User: How can a nanobody grip a site where exposed hydrophobic side chains lie among acidic ones? The target is an acyl carrier protein from Mycoplasmatota.

Target sequence: MEILSVINNIAKKKKMAVTINDSNINKSYKELGIDSLDLFDIIVELESEFNIEFSDEKLMKIKTINDLILYIKELKK

Starting nanobody: QVQLVESGGGLVQAGGSLRLSCAASGITSIIRAMGWYRQAPGKERELVAGILSGGLVKYYADSVKGRFTISRDNAKNTVYLQMNSLKPEDTAVYYCAARERGGPRFSYWGQGTQVTVSS

Here is the predicted structure of the unmutated complex.
């Protein structure tokens, strides 16, 4: 399943007002209207969906959905 | 089965502080994520703070940011919520929730502990 599609499904299920696409994938979480708890929900769900575990240190440096997708791709190798 | 037991609730005046604890037992793997939810009468349960197993990445609701601090002690399998500058709107039953590494979403919940903030 495409990583972006999974992220958008999580956002829809959590009733977030955002849909991520090529035009906004590099906007900050704040610009997208994704608050801290939305991000927590997304992170926790993504770990389950892809059976991965994000490092705290790298998560603290990730600022956009695109950065998150790239990190997921790295962990799935 | 993982079991969660909350403690530390009580009655406090506005501006006061409380520290909630959530002790986990029956663990078959590391608890990957823990969160504190709260539910006021007639309202839906809402997540107020979350923490991952590394202990560095923490998340807060905007309504509590700067006042509440989540922390965890992995050796004791315990998570804490330090609540400072309490307001009457913080009055709720506070629930601890947990997710094991590799497990489904938050599948384990405590019984709740009442926090009442009087004006």
């Amino acid at each position: 399943m495409e990583i972006l599609s999974v992220i958008n499904n999580i956002a829809k299920k959590k009733k977030m007002a955002v849909t991520i696409n090529d035009s906004n994938i590099n906007k900050s979480y704040k610009e997208l209207g994704i608050d801290s708890l939305d991000l927590f929900d997304i992170i926790v769900e993504l770990e389950s969906e892809f059976n991965i575990e994000f490092s705290d240190e790298k998560l603290m440096k990730i600022k956009t959905i695109n950065d998150l997708i790239l990190y997921i791709k790295e962990l799935k190798k | 089965q993982v079991q969660l037991v909350e403690s530390g609730g009580g009655l406090v005046q506005a501006g006061g502080s409380l520290r909630l604890s959530c002790a986990a037992s029956g663990i078959t793997s590391i608890i990957r994520a823990m969160g504190w939810y709260r539910q006021a009468p007639g309202k839906e349960r809402e997540l107020v703070a979350g923490i991952l197993s590394g202990g560095l990445v923490k998340y807060y609701a905007d309504s509590v940011k700067g006042r509440f601090t989540i922390s965890r002690d992995n050796a004791k399998n315990t998570v804490y919520l330090q609540m400072n500058s309490l307001k009457p709107e913080d009055t709720a039953v506070y629930y601890c929730a947990a997710r094991e590494r590799g497990g489904p979403r938050f599948s384990y919940w405590g019984q709740g502990t009442q926090v009442t903030v009087s004006s």

Expert: It has to cover the nonpolar surface while leaving the carboxylates with water or polar partners. In the starting model, binder L47, Y59 and F106 gather around target F40, binder arginines pair with target glutamates, and the CDR2 backbone hydrogen-bonds to target D56. Numbering is sequential along each chain, without an antibody scheme. All structures and changes in binding here are predictions, not measurements.

User: What does Y59M do in CDR2?

Expert: Binder Y59 rests against target S36, L39 and F40. The mutation is predicted to be neutral, so the starting design remains the current lead. Methionine reaches the same three residues, with some contacts shifting elsewhere, which suggests that a flexible nonpolar chain can stand in for the ring.

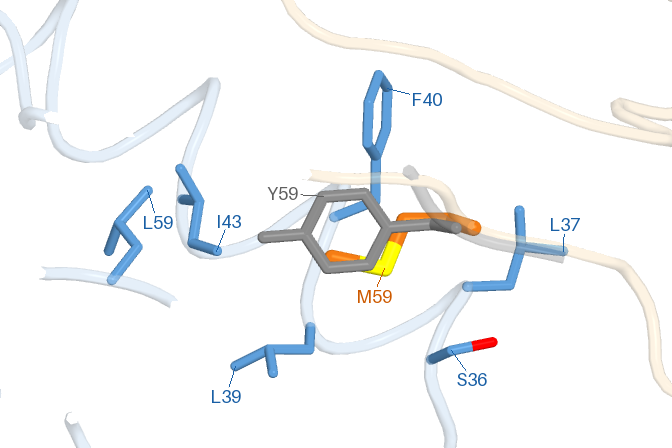
Y59M is shown with the old side chain in gray, the new one in orange, and target S36, L37, L39, F40, I43 and L59 in blue. Here and below, any dashes link polar atoms that lie close in one sampled model; the text follows the consensus of the predictions, so the two can differ.

User: What about G103R in CDR3?

Expert: Binder G103 only grazes target S48. The modelled interface improves, and this variant becomes the current lead. The arginine itself merely brushes target V44 and S48. Elsewhere, binder R32 gains a salt bridge to target D56, binder A33 meets target F40, and binder R105 is no longer near the like charge of target K14, though some packing is lost. Any benefit may therefore be indirect.

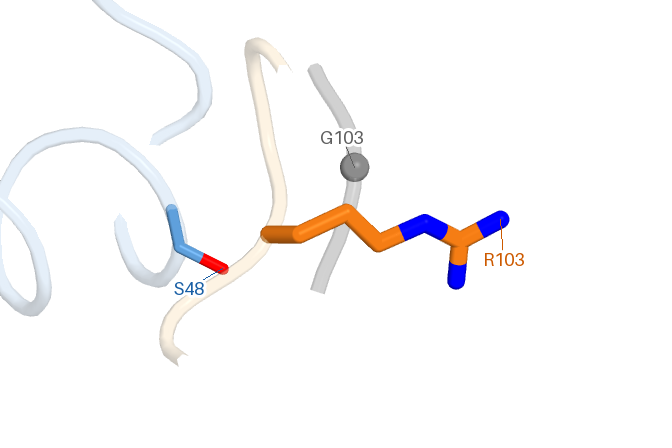
G103R is shown beside target S48.

User: And P104T, next door?

Expert: Binder P104 lightly touches target E45 and S48. Threonine is predicted to weaken binding, so proline stays. The new side chain settles against target E45, while binder R32 loses its packing against target E47. Proline's ring may usefully restrain the loop, although the contacts alone do not establish that.

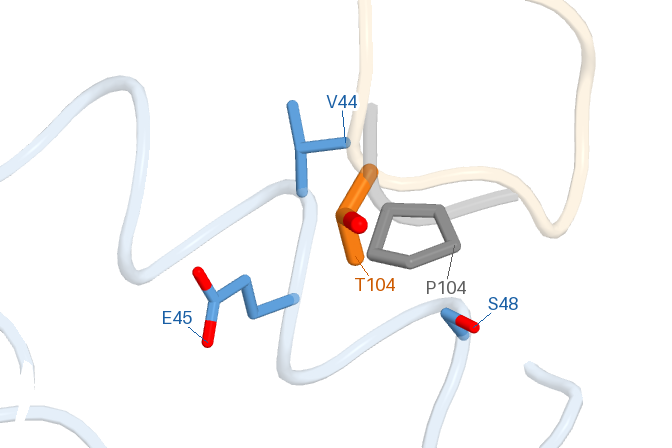
P104T is shown with target V44, E45 and S48.

User: How does R99I/R103N fare?

Expert: In the current lead, binder R99 forms a salt bridge with target D41 and leans on V44, while binder R103 skims target V44 and S48. The pair is predicted to be highly advantageous, and both mutations are carried forward. I99 lies against target F40 and V44, N103 has no stable partner, and the bridge from binder R32 to target D56 disappears. Isoleucine plausibly suits this nonpolar patch better than a charged group, but this variant alone cannot separate the two mutations.

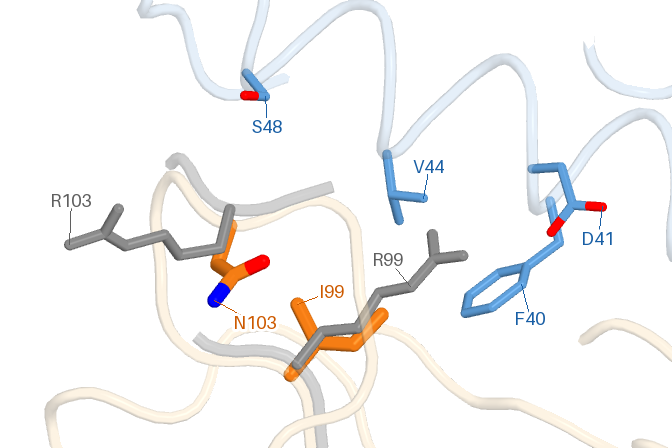
R99I/R103N is shown with target F40, D41, V44 and S48.

User: What happens with I99R alone?

Expert: Binder I99 covers target F40 and V44. Restoring arginine is expected to reduce affinity sharply, so the current lead keeps I99. R99 regains the bridge to target D41 and binder R32 regains its bridge to target D56, but position 99 no longer reaches F40. Because N103 stays put, this isolates the value of isoleucine: hydrophobic coverage here seems worth more than the recovered charge pairs.

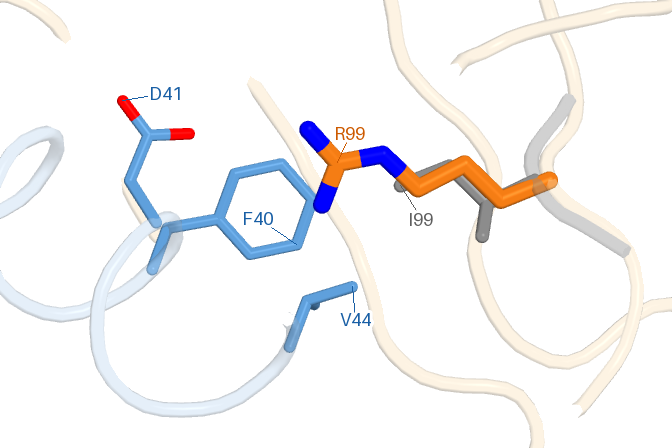
I99R is shown with target F40, D41 and V44.

User: What about L56I/V57L in CDR2?

Expert: Both binder residues touch target D56 and hydrogen-bond to it through their backbones; L56 also meets target M60, and V57 meets target L59. The modelled interface deteriorates greatly, and the variant is dropped. I56 keeps only M60, while L57 touches target D56, L59 and M60. Both backbone hydrogen bonds are gone. The altered shapes probably displace the loop from the carboxylate, though neither mutation can be blamed individually.

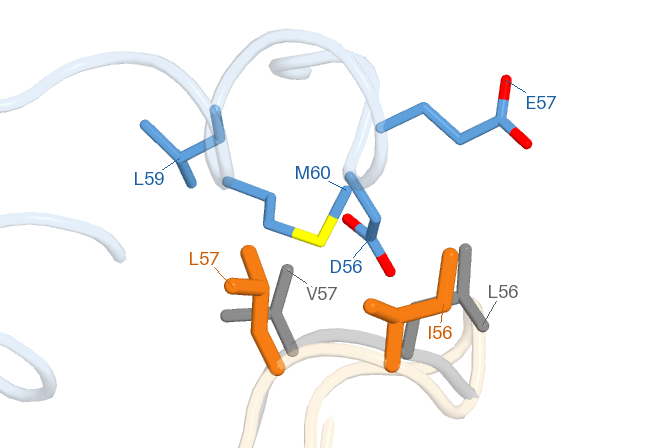
L56I/V57L is shown with target D56, E57, L59 and M60.

User: How does Y59L compare with the current lead?

Expert: Binder Y59 spans target S36, L39 and F40. Leucine is predicted to be strongly deleterious and is not kept. It retains S36 and F40 but misses L39. Methionine preserved that contact in the starting background, so reach may matter more here than aromatic character.

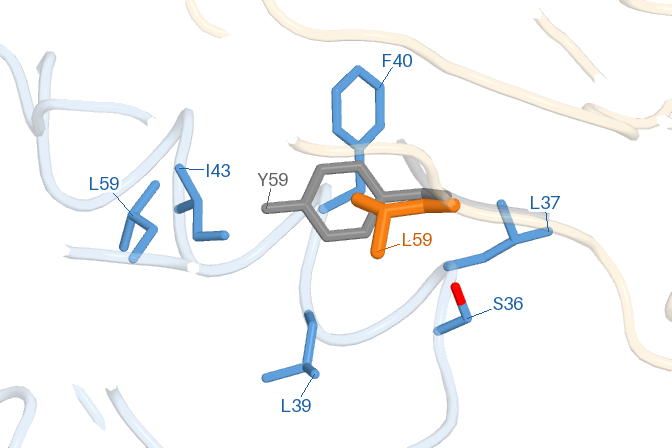
Y59L is shown with target S36, L37, L39, F40, I43 and L59.

User: What does R32M do in CDR1?

Expert: Binder R32 forms salt bridges with target E47 and E53, lies along E53, and hydrogen-bonds to the backbone of target F54. The mutation is predicted to weaken binding substantially, so arginine stays. Methionine only rests against E47, and a new backbone hydrogen bond from binder G54 to target D56 apparently cannot compensate. A long side chain without charge or hydrogen-bond donors seems a poor match for this acidic spot.

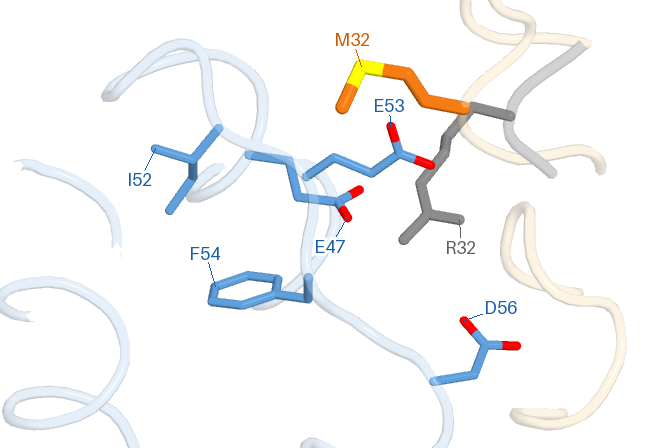
R32M is shown with target E47, I52, E53, F54 and D56.

User: And V57A?

Expert: Binder V57 touches target D56 and L59, with a backbone hydrogen bond to D56. Alanine is predicted to be tolerated, leaving the current lead unchanged. It loses target L59 but keeps both interactions with D56, and binder Y59 picks up target I43. The backbone appears to matter more than side-chain bulk here, consistent with the hydrogen bonds lost in L56I/V57L.

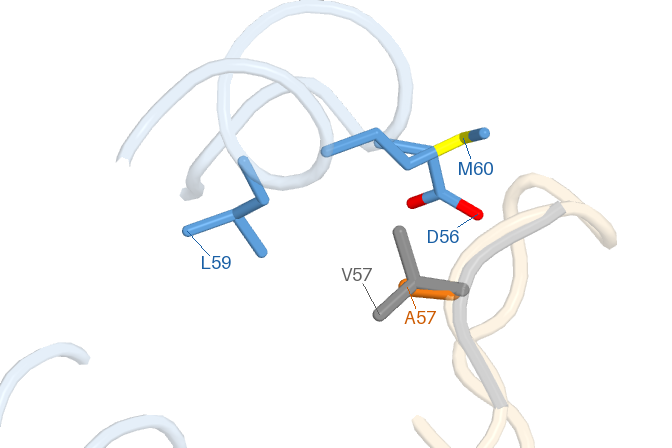
V57A is shown with target D56, L59 and M60.

User: What about the combination I30S/V57A?

Expert: Binder I30 has no persistent contact with the target, while V57 meets target D56 and L59. Predicted binding is essentially unchanged, and neither mutation is adopted. S30 also finds no steady partner, and A57 again holds on to D56. Position 30 probably contributes little to this interface.

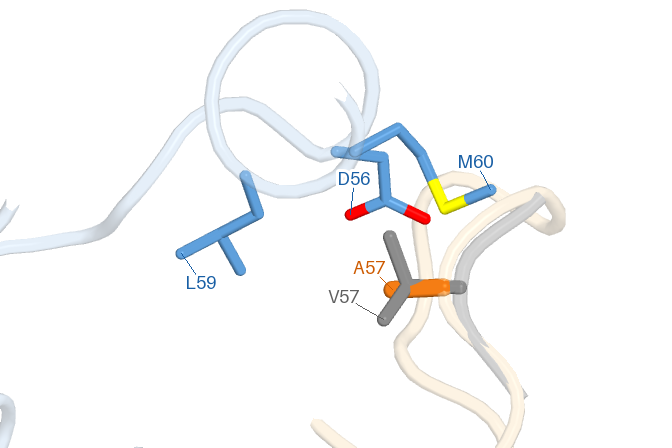
The V57A mutation of this pair is shown with target D56, L59 and M60.

User: How does R32N/P104N turn out?

Expert: Binder R32 engages target E47, E53 and F54, and in the current lead P104 sits against target V44, E45 and S48. Together the mutations are predicted to be severely damaging, so both are discarded. N32 scarcely reaches E47 and E53, and N104 keeps only E45. Hydrogen bonds appear from binder S53 to target E53 and from binder G54 to target D56. The lost salt bridges and reduced packing could both contribute, since other substitutions at each position are unfavorable alone.

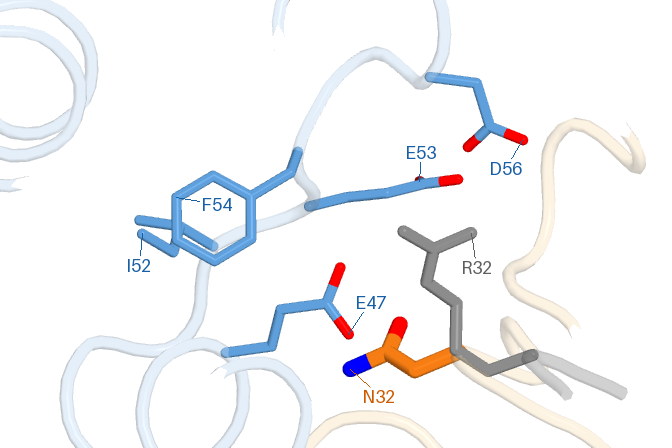
The R32N mutation of this pair is shown with target E47, I52, E53, F54 and D56.

User: What follows from A33I/Y59I?

Expert: Binder A33 touches target F40, and binder Y59 touches target S36, L39 and F40. The modelled interface deteriorates markedly, and the current lead stands. I33 still meets F40, but I59 misses L39. Binder A61 and I99 lose target L37 and F40 respectively, although binder L52 gains target D56. Shorter reach at 59 and crowding at 33 are both plausible causes, and their shares are unresolved.

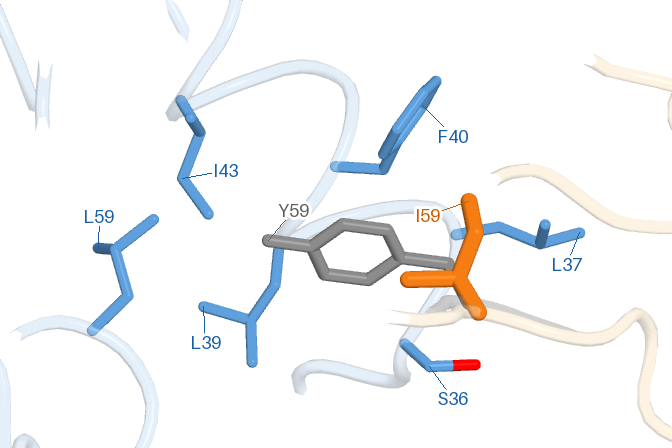
The Y59I mutation of this pair is shown with target S36, L37, L39, F40, I43 and L59.

User: What does G55Y do?

Expert: The backbone of binder G55 hydrogen-bonds to target D56. Tyrosine is expected to reduce affinity greatly, so glycine is retained. The variant cannot be placed reliably on the target, leaving its contacts unknown. Glycine allows backbone angles that other residues disfavor, and this turn may need that freedom.

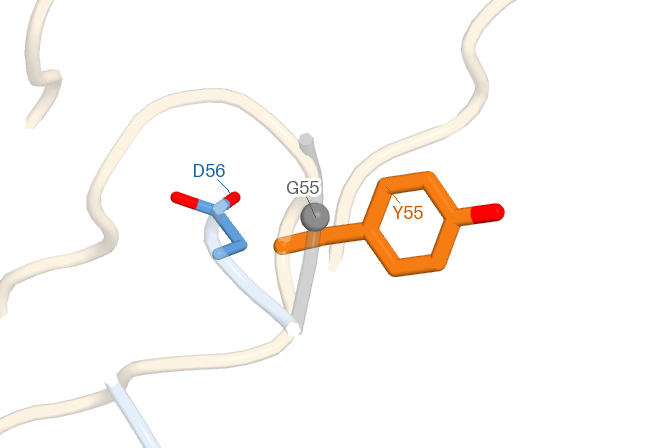
G55Y is shown with target D56.

User: And A33L?

Expert: The methyl group of binder A33 lies against target F40. Leucine is predicted to be highly deleterious and is not adopted. The modelled arrangement is too uncertain for contacts to explain the result. One possibility, also compatible with A33I/Y59I, is that there is little spare room beside F40.

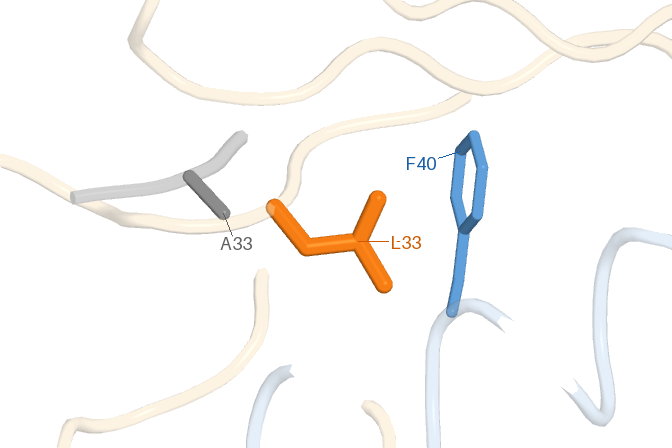
A33L is shown with target F40.

User: What happens with R32G?

Expert: Binder R32 pairs with target E47 and E53 and bonds to the F54 backbone. Removing its side chain is predicted to weaken binding, and arginine again stays. G32 makes no lasting contact and binder I99 loses target F40, while binder L52 gains target I43 and binder G54 bonds to target D56. Loss of the arginine's polar network fits every replacement at 32, but the contacts do not clearly explain why glycine costs less than methionine.

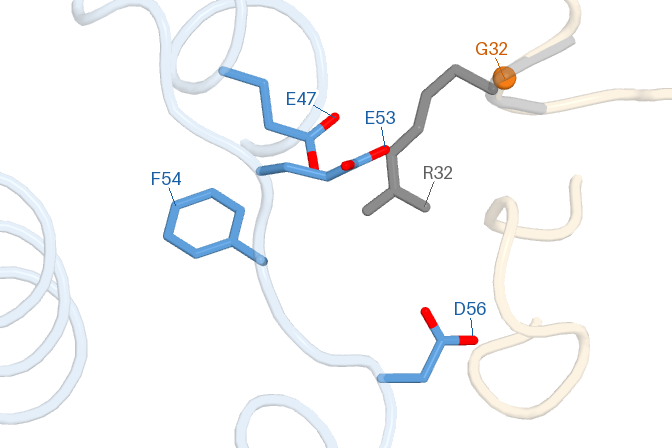
R32G is shown with target E47, E53, F54 and D56.

User: What about F106L in CDR3?

Expert: Binder F106 rests against target F40. Leucine is predicted to be very damaging, so phenylalanine remains. No dependable binding geometry emerges, so it is only an inference that the broad aromatic ring covers F40 in a way leucine cannot.

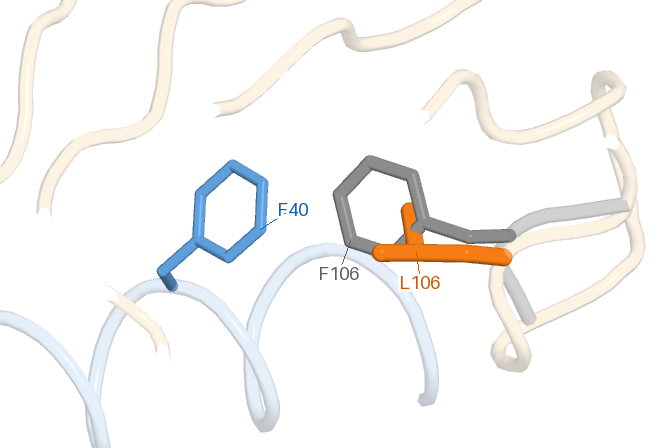
F106L is shown with target F40.

User: Which design comes out best overall?

Expert: It is the variant carrying R99I/G103N relative to the start, with position 103 having passed through arginine. Those mutations are expected to enhance affinity greatly, and the interface is modelled with confidence.

Final nanobody: QVQLVESGGGLVQAGGSLRLSCAASGITSIIRAMGWYRQAPGKERELVAGILSGGLVKYYADSVKGRFTISRDNAKNTVYLQMNSLKPEDTAVYYCAAIERGNPRFSYWGQGTQVTVSS

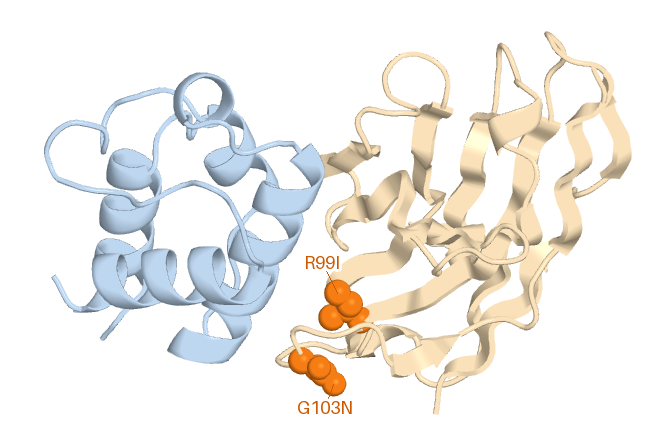
The whole final complex is shown with the target in pale blue, the binder in pale orange, and the side chains changed by R99I/G103N as orange spheres.

User: What does this target want from a binder?

Expert: The predictions favor a close-fitting hydrophobic shell around target F40. On the binder, that means isoleucine at 99, which also covers target V44, a small alanine at 33, phenylalanine at 106, and a side chain at 59 that reaches target L39, such as tyrosine or methionine. Binder L47 and L52 complete the shell, though neither is varied.

Around it, they favor polar anchors: binder R32 facing target E47 and E53, and the backbone of binder residues 55 to 57 facing target D56, with glycine at 55. Proline is preferred at binder 104, while serine at 30 and alanine at 57 are tolerated.

They argue against arginine at binder 99, added bulk at 33 or 55, shorter branched side chains at 59 or 106, removal of R32, and CDR2 changes that cost the backbone its hydrogen bonds to target D56.